Engineer: Let's set out the sequences first. What is the target?

Analyst: An acyl-CoA thioesterase from bacteria, possibly just one domain of it; enzymes of this family split the thioester bond of acyl-CoA molecules. Its sequence: MTDKAASSTTFRVRYQETDQMGFVYYGNYFTWFEVGRTELFRAAGLPYTMMEEQGIYLPVTHAECNYKSSCKYDDLVTVVTGIEKITPVRIQFYYRVLAGDDRVLASGSTTHAFIDSSGRPVNLAKKAPVLWSKIQEIV

Engineer: And the binder?

Analyst: An antibody Fv, a heavy-chain and a light-chain variable domain, each numbered sequentially from its own first residue. The starting design: VH: EVQLVESGGGLVQPGGSLRLSCAASEFTLSSYPMSWVRQAPGKGLEWVSVIHVGGSTYYADSVKGRFTISRDNSKNTLYLQMNSLRAEDTGVYYCARADVFEFAYWGQGTLVTVSS VL: DIQMTQSPSSLSASVGDRVTITCQASQDIDDNLNWYQQKPGKAPKLLIFDADSLHTGVPSRFSASGSGTDFTFTISSLQPEDIATYYCHQGDFYTSTFGQGTRLEIK

Engineer: Where does the binder sit on the target?

Analyst: On a patch made of strand residues Thr61, His62, Ala63, Arg90 and Ala113, loop residues Pro59, Val60, Val89, Ile115 and Ser117 to Pro121, and helix residue Lys126. In the starting model, heavy-chain Ser31, Tyr32, Pro33 and Val53 line up along target residues 60 to 63. Heavy-chain Val100, Phe101 and Glu102 reach the middle, where Glu102 forms a salt bridge with the target's Arg90. The light chain covers the loop from Ser118 to Pro121, and its Asp30 and Asp31 both pair with the target's Lys126.

Engineer: How firm is any of this?

Analyst: It is all computed, structures and outcomes alike: a model judges how well each interface should bind, and nothing has been measured. Each round makes a swap in the current lead, which changes only if the variant is predicted to be better.

Engineer: Start with light-chain CDR-L1. If I introduce p.Asp31Glu, does predicted binding go down?

Analyst: No, it goes up, and the variant becomes the current lead. The contacts don't explain why. Asp31 forms a salt bridge with the target's Lys126, while the modelled Glu31 only grazes that lysine, and neighboring light-chain Asp30 loses its own salt bridge to it. Glutamate keeps the negative charge on a longer side chain, which suits a lysine in principle, but this model doesn't show the benefit.

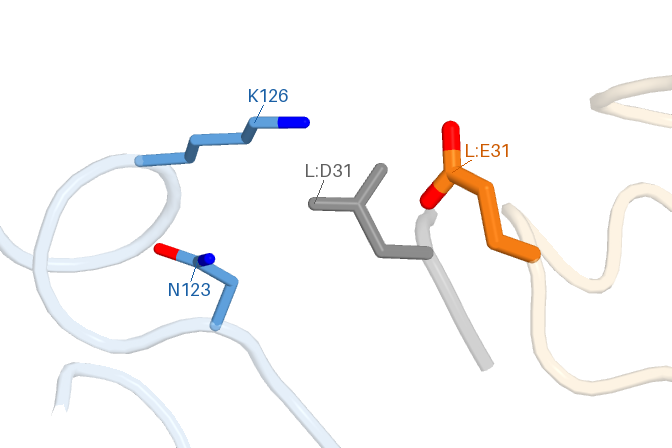
Light-chain p.Asp31Glu, with the old side chain in gray, the new one in orange and target residues Asn123 and Lys126 in blue. These views use one predicted model apiece and draw its polar contacts as dashes; the text follows the consensus of the predictions, so the two can differ.

Engineer: Next, heavy-chain CDR-H3. Describe the predicted binding consequence of the p.Phe101Leu variant.

Analyst: Decline. The current lead stays. Phe101 rests against the target's Ala113, Ile115 and Pro121, and Leu101 keeps only Pro121. A likely reason is size: leucine is greasy too, but smaller than phenylalanine and without its flat ring, so it covers less of this nonpolar patch.

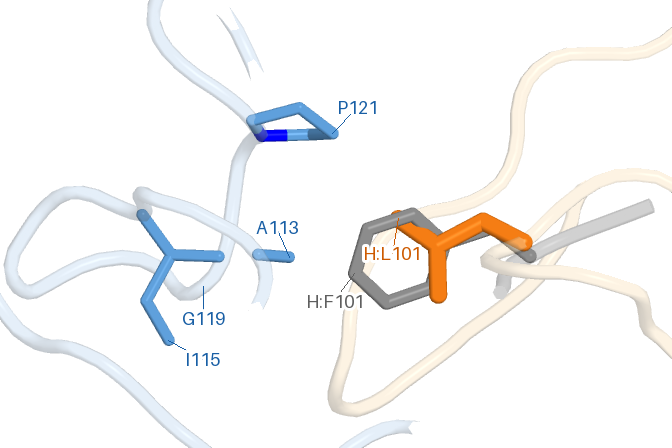
Heavy-chain p.Phe101Leu beside target residues Ala113, Ile115, Gly119 and Pro121.

Engineer: Back to light-chain CDR-L1. Is predicted binding impaired by p.Asn32Asp?

Analyst: No, it's preserved, with no gain to carry forward. Asn32 lies against the target's Pro121, and so does Asp32. The two side chains are nearly the same size and both polar, which probably explains why the added negative charge changes little here.

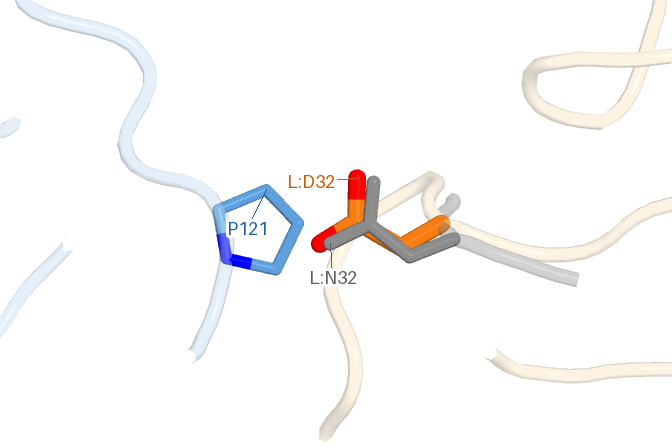
Light-chain p.Asn32Asp beside target residue Pro121.

Engineer: What consequence does heavy-chain p.Pro33Gln, in CDR-H1, have for the predicted binding of the binder to the target?

Analyst: None; it's about unchanged, and the current lead stays. Pro33 sits against the target's Thr61, whereas Gln33 makes only slight contact with it. Since losing most of that contact carries no visible cost, Pro33 probably contributes little.

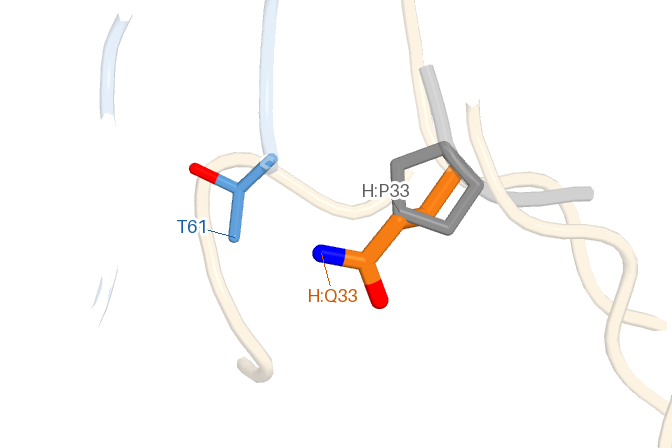
Heavy-chain p.Pro33Gln beside target residue Thr61.

Engineer: In light-chain CDR-L1 again, if I introduce p.Asp28Gln, does predicted binding go down?

Analyst: No, it holds steady, so nothing is carried forward. In the current lead, the backbone of Asp28 forms a hydrogen bond to the target's Arg120. With Gln28 that bond is gone and only a marginal contact remains. The swap also removes a negative charge near an arginine, yet the prediction doesn't move, so this spot seems to sit at the edge of the interface.

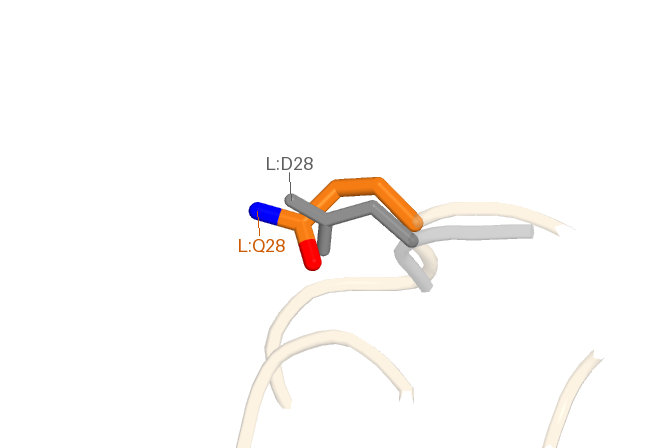
Light-chain p.Asp28Gln, with no target residue close enough to be drawn.

Engineer: Heavy-chain CDR-H1, then. Describe the predicted consequence of the p.Ser31Gln variant.

Analyst: None. The current lead is kept. Ser31 hydrogen-bonds with the target's Ala63 twice, once backbone to backbone and once from its side chain to Ala63's backbone. Gln31 has neither bond, but its longer side chain lies against Ala63 and Glu64. The new contact surface may make up for the lost bonds.

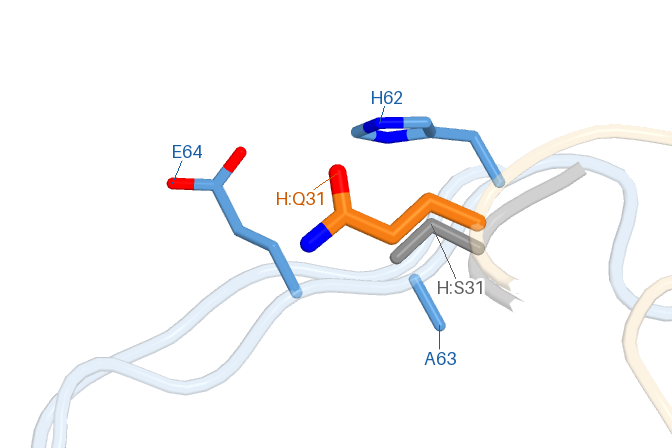
Heavy-chain p.Ser31Gln beside target residues His62, Ala63 and Glu64.

Engineer: On to heavy-chain CDR-H2. Is predicted binding impaired by p.Val53Phe?

Analyst: No, it stays about level, and the current lead doesn't change. Val53 touches the target's Val60 and Thr61. The bulkier Phe53 keeps Val60, gives up Thr61, and reaches the target's Phe30 and Ala63. Meanwhile heavy-chain Pro33 loses its contact with Thr61. New nonpolar contact probably balances what is lost, so a large greasy side chain is tolerated here.

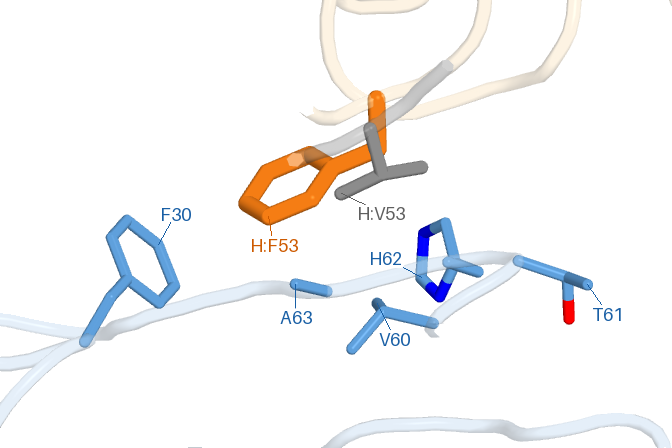
Heavy-chain p.Val53Phe beside target residues Phe30, Val60, Thr61, His62 and Ala63.

Engineer: Same position, different chemistry. What consequence does p.Val53Arg have for the predicted binding of the binder to the target?

Analyst: Binding becomes weaker, so Val53 remains in the current lead. Arg53 touches the target's Val60 and His62, and the surroundings shift. Heavy-chain Tyr32 trades its hydrogen bond with His62 for one with Glu64, and the backbone of heavy-chain Asp99 gains bonds to Thr61 and His62. Against that, heavy-chain Val100 loses Thr61 and light-chain Phe93 loses Pro59. Phenylalanine is large too and is tolerated, so arginine's charge beside a nonpolar residue like Val60 looks a likelier problem than its size.

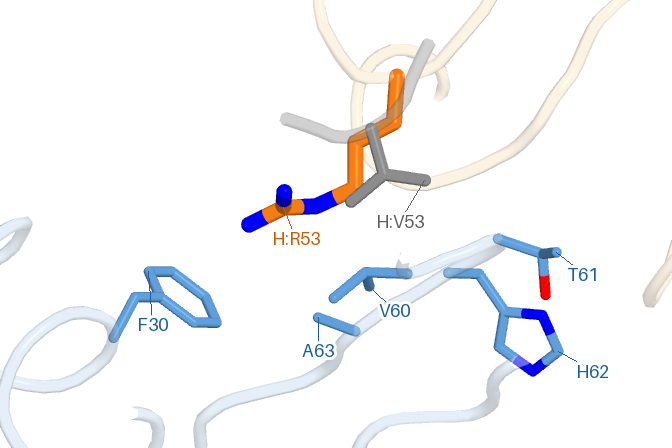
Heavy-chain p.Val53Arg beside target residues Phe30, Val60, Thr61, His62 and Ala63.

Engineer: Return to heavy-chain CDR-H3. If I introduce p.Phe101Met, does predicted binding go down?

Analyst: Yes, it drops, and the current lead keeps Phe101. Met101 touches only the target's Pro121, losing Ala113 and Ile115, just as leucine does. Methionine is long and flexible but not aromatic, so the ring again seems to be what fills this patch.

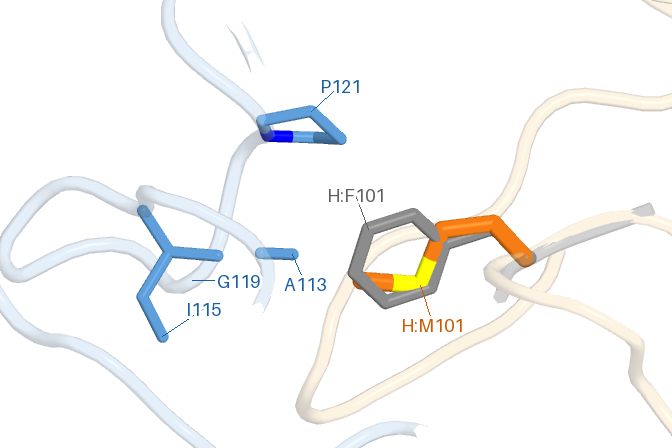
Heavy-chain p.Phe101Met beside target residues Ala113, Ile115, Gly119 and Pro121.

Engineer: Then keep the ring. Describe the predicted consequence of heavy-chain p.Phe101Tyr.

Analyst: Decline. Phe101 stays in the current lead. Tyr101 holds on to the target's Ala113 and Pro121 but loses Ile115. Tyrosine is phenylalanine plus a polar hydroxyl, and that group probably fits poorly among these nonpolar neighbors. An aromatic ring alone, then, doesn't appear to be enough.

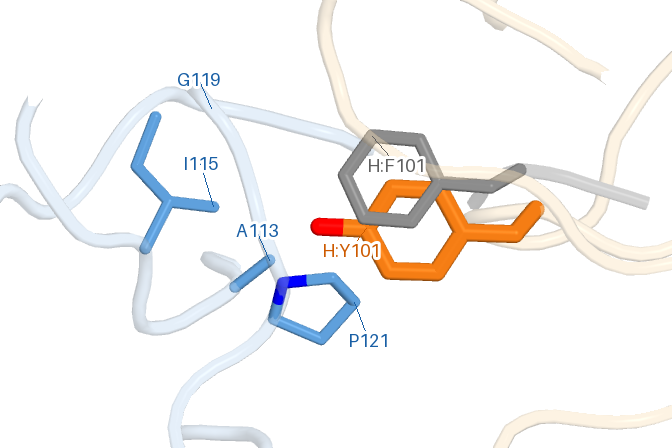
Heavy-chain p.Phe101Tyr beside target residues Ala113, Ile115, Gly119 and Pro121.

Engineer: Light-chain position 32 once more. Is predicted binding impaired by p.Asn32Leu?

Analyst: Yes, impaired, and the current lead stays. This happens even though Leu32 touches more of the target: Val89 and Val122 as well as Pro121, the only one Asn32 meets. Asparagine and aspartate are polar and leucine is not, so this position probably prefers a polar side chain. It is also a reminder that more contacts need not mean a better prediction.

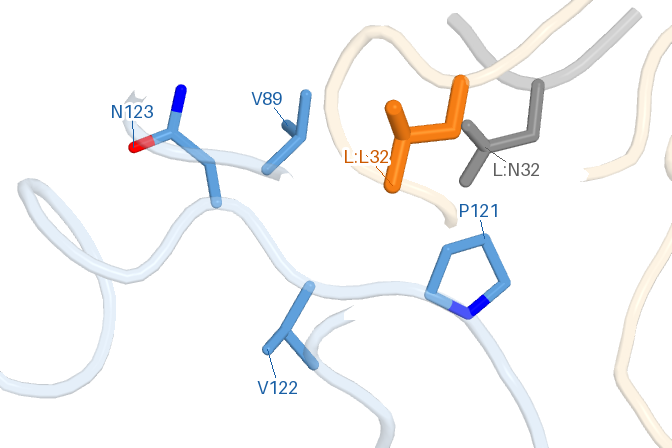
Light-chain p.Asn32Leu beside target residues Val89, Pro121, Val122 and Asn123.

Engineer: In heavy-chain CDR-H1, what consequence does p.Tyr32Gly have for predicted binding?

Analyst: None to speak of; it's about unchanged, and Tyr32 stays in the current lead. Tyr32 packs against the target's His62 and hydrogen-bonds to it, while Gly32, with no side chain, just brushes Thr61 and His62. Its neighbors rearrange. The backbone of heavy-chain Ser31 gains a hydrogen bond to His62 and heavy-chain Val53 moves onto His62, but Ser31's side chain loses its bond to Ala63's backbone and Pro33 loses Thr61. The new contacts to His62 may cover for the missing tyrosine.

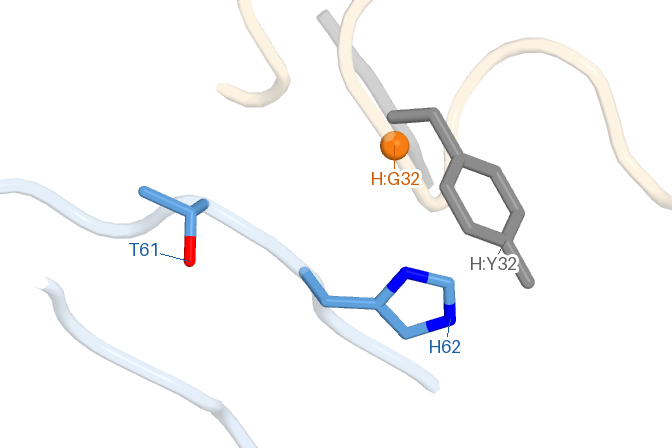
Heavy-chain p.Tyr32Gly beside target residues Thr61 and His62.

Engineer: Now the residue before Phe101 in heavy-chain CDR-H3. If I introduce p.Val100Lys, does predicted binding go down?

Analyst: No, it goes up, and Lys100 joins light-chain Glu31 in the current lead. Val100 contacts the target's Thr61 and Arg90; Lys100 keeps Arg90 and swaps Thr61 for Ala113. Light-chain Asn32 also gains a hydrogen bond to the backbone of Pro121. Charge doesn't account for the gain, since lysine and Arg90 are both positive. Lysine's longer side chain, reaching Ala113, may be part of it.

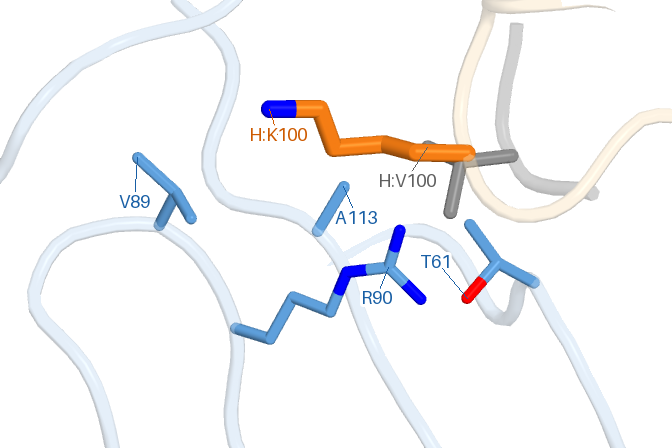
Heavy-chain p.Val100Lys beside target residues Thr61, Val89, Arg90 and Ala113.

Engineer: What if the charge there is reversed? Describe the predicted consequence of heavy-chain p.Lys100Asp.

Analyst: None. It roughly matches the current lead, which keeps Lys100. Asp100 forms a salt bridge with the target's Arg90 and a hydrogen bond to Thr61, in place of lysine's contacts with Arg90 and Ala113. But heavy-chain Glu102 loses its own salt bridge with Arg90. One acid seems to replace another at the same arginine, which would explain the lack of a net gain.

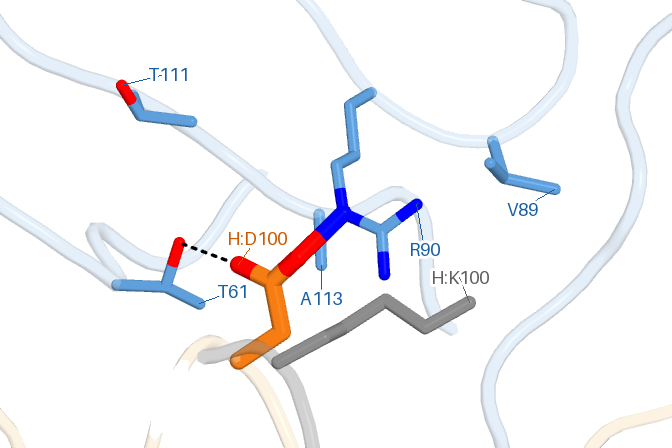
Heavy-chain p.Lys100Asp beside target residues Thr61, Val89, Arg90, Thr111 and Ala113.

Engineer: The current lead has changed since light-chain p.Asn32Asp was first tried. Is predicted binding impaired by it now?

Analyst: Yes, impaired, so Asn32 stays. In this lead, Asn32 both touches the target's Pro121 and hydrogen-bonds to its backbone. Asp32 keeps the touch but not the bond, although the backbone of light-chain Asp28 gains a hydrogen bond to Arg120. In the earlier lead Asn32 had no such bond to lose, which may be why the same swap was neutral there.

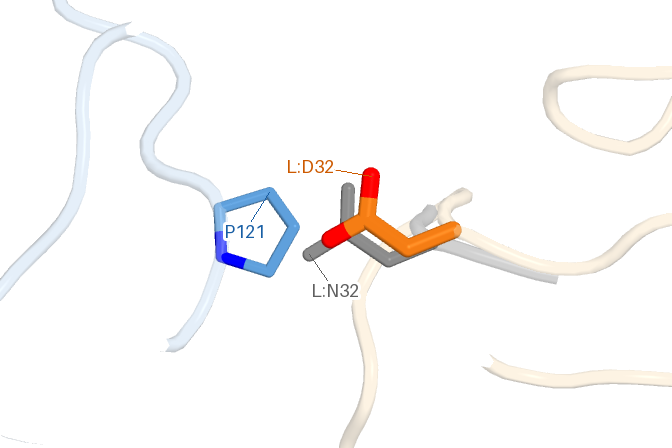
Light-chain p.Asn32Asp, in the lead carrying heavy-chain Lys100, beside target residue Pro121.

Engineer: And light-chain CDR-L3: what consequence does p.Phe93Gln have for the predicted binding of the binder to the target?

Analyst: Binding becomes far weaker, and the current lead keeps Phe93. That residue packs against the target's Pro59, Ile115 and Gly119, and shares a backbone-to-backbone hydrogen bond with Gly119. With Gln93 the model finds no placement it trusts, so there are no new contacts to compare. The likely cause is the loss of a large aromatic side chain from a largely nonpolar pocket.

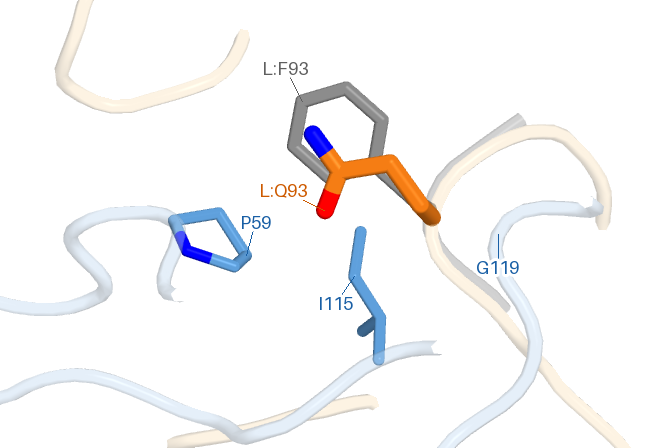
Light-chain p.Phe93Gln, laid onto the earlier design's pose, beside target residues Pro59, Ile115 and Gly119.

Engineer: So which design comes out on top?

Analyst: The one with light-chain p.Asp31Glu and heavy-chain p.Val100Lys, each of which improved the prediction in its own round. Together they are predicted to be far better than the start, though the model is only moderately confident in the interface. The final sequence: VH: EVQLVESGGGLVQPGGSLRLSCAASEFTLSSYPMSWVRQAPGKGLEWVSVIHVGGSTYYADSVKGRFTISRDNSKNTLYLQMNSLRAEDTGVYYCARADKFEFAYWGQGTLVTVSS VL: DIQMTQSPSSLSASVGDRVTITCQASQDIDENLNWYQQKPGKAPKLLIFDADSLHTGVPSRFSASGSGTDFTFTISSLQPEDIATYYCHQGDFYTSTFGQGTRLEIK

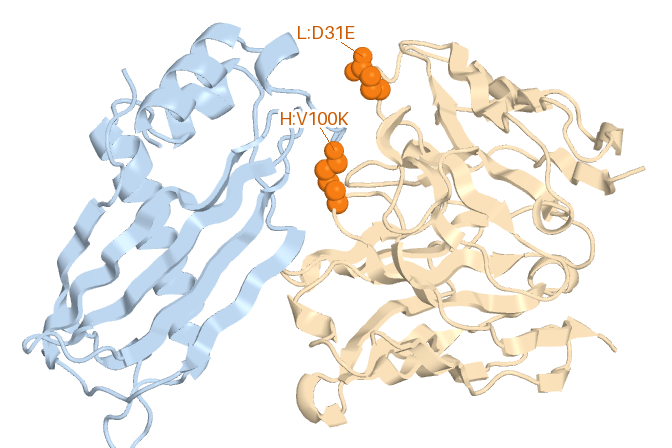
The whole final complex, with the target in pale blue, the binder in pale orange and the side chains that differ from the start as orange spheres.

Engineer: What does this target want from a binder, then?

Analyst: Going by the predictions, two phenylalanines matter most. Light-chain position 93 favors a large aromatic against Pro59, Ile115 and Gly119, and glutamine there should be avoided. Heavy-chain position 101 favors phenylalanine itself against Ala113, Ile115 and Pro121, since leucine, methionine and tyrosine all do worse.

Engineer: And the polar and charged positions?

Analyst: Light-chain position 32 favors asparagine by Pro121: leucine is worse, and aspartate is neutral or worse depending on the rest of the design. Light-chain position 31 favors glutamate over aspartate near Lys126, for reasons the contacts leave open. Heavy-chain position 100 favors lysine over valine, with aspartate about as good as lysine, so no single charge is required beside Arg90. Glu102 pairs with that arginine in the final model, but was never varied itself.

Engineer: Where is there freedom?

Analyst: Along target residues 60 to 63. Heavy-chain position 53 accepts valine or phenylalanine, but arginine is best avoided. Heavy-chain positions 31, 32 and 33, and light-chain position 28, each take the one swap tried with little predicted change. Those were single swaps, so changing several at once could still cost binding. The predictions favor protecting the two phenylalanines and Asn32 first, and exploring around them.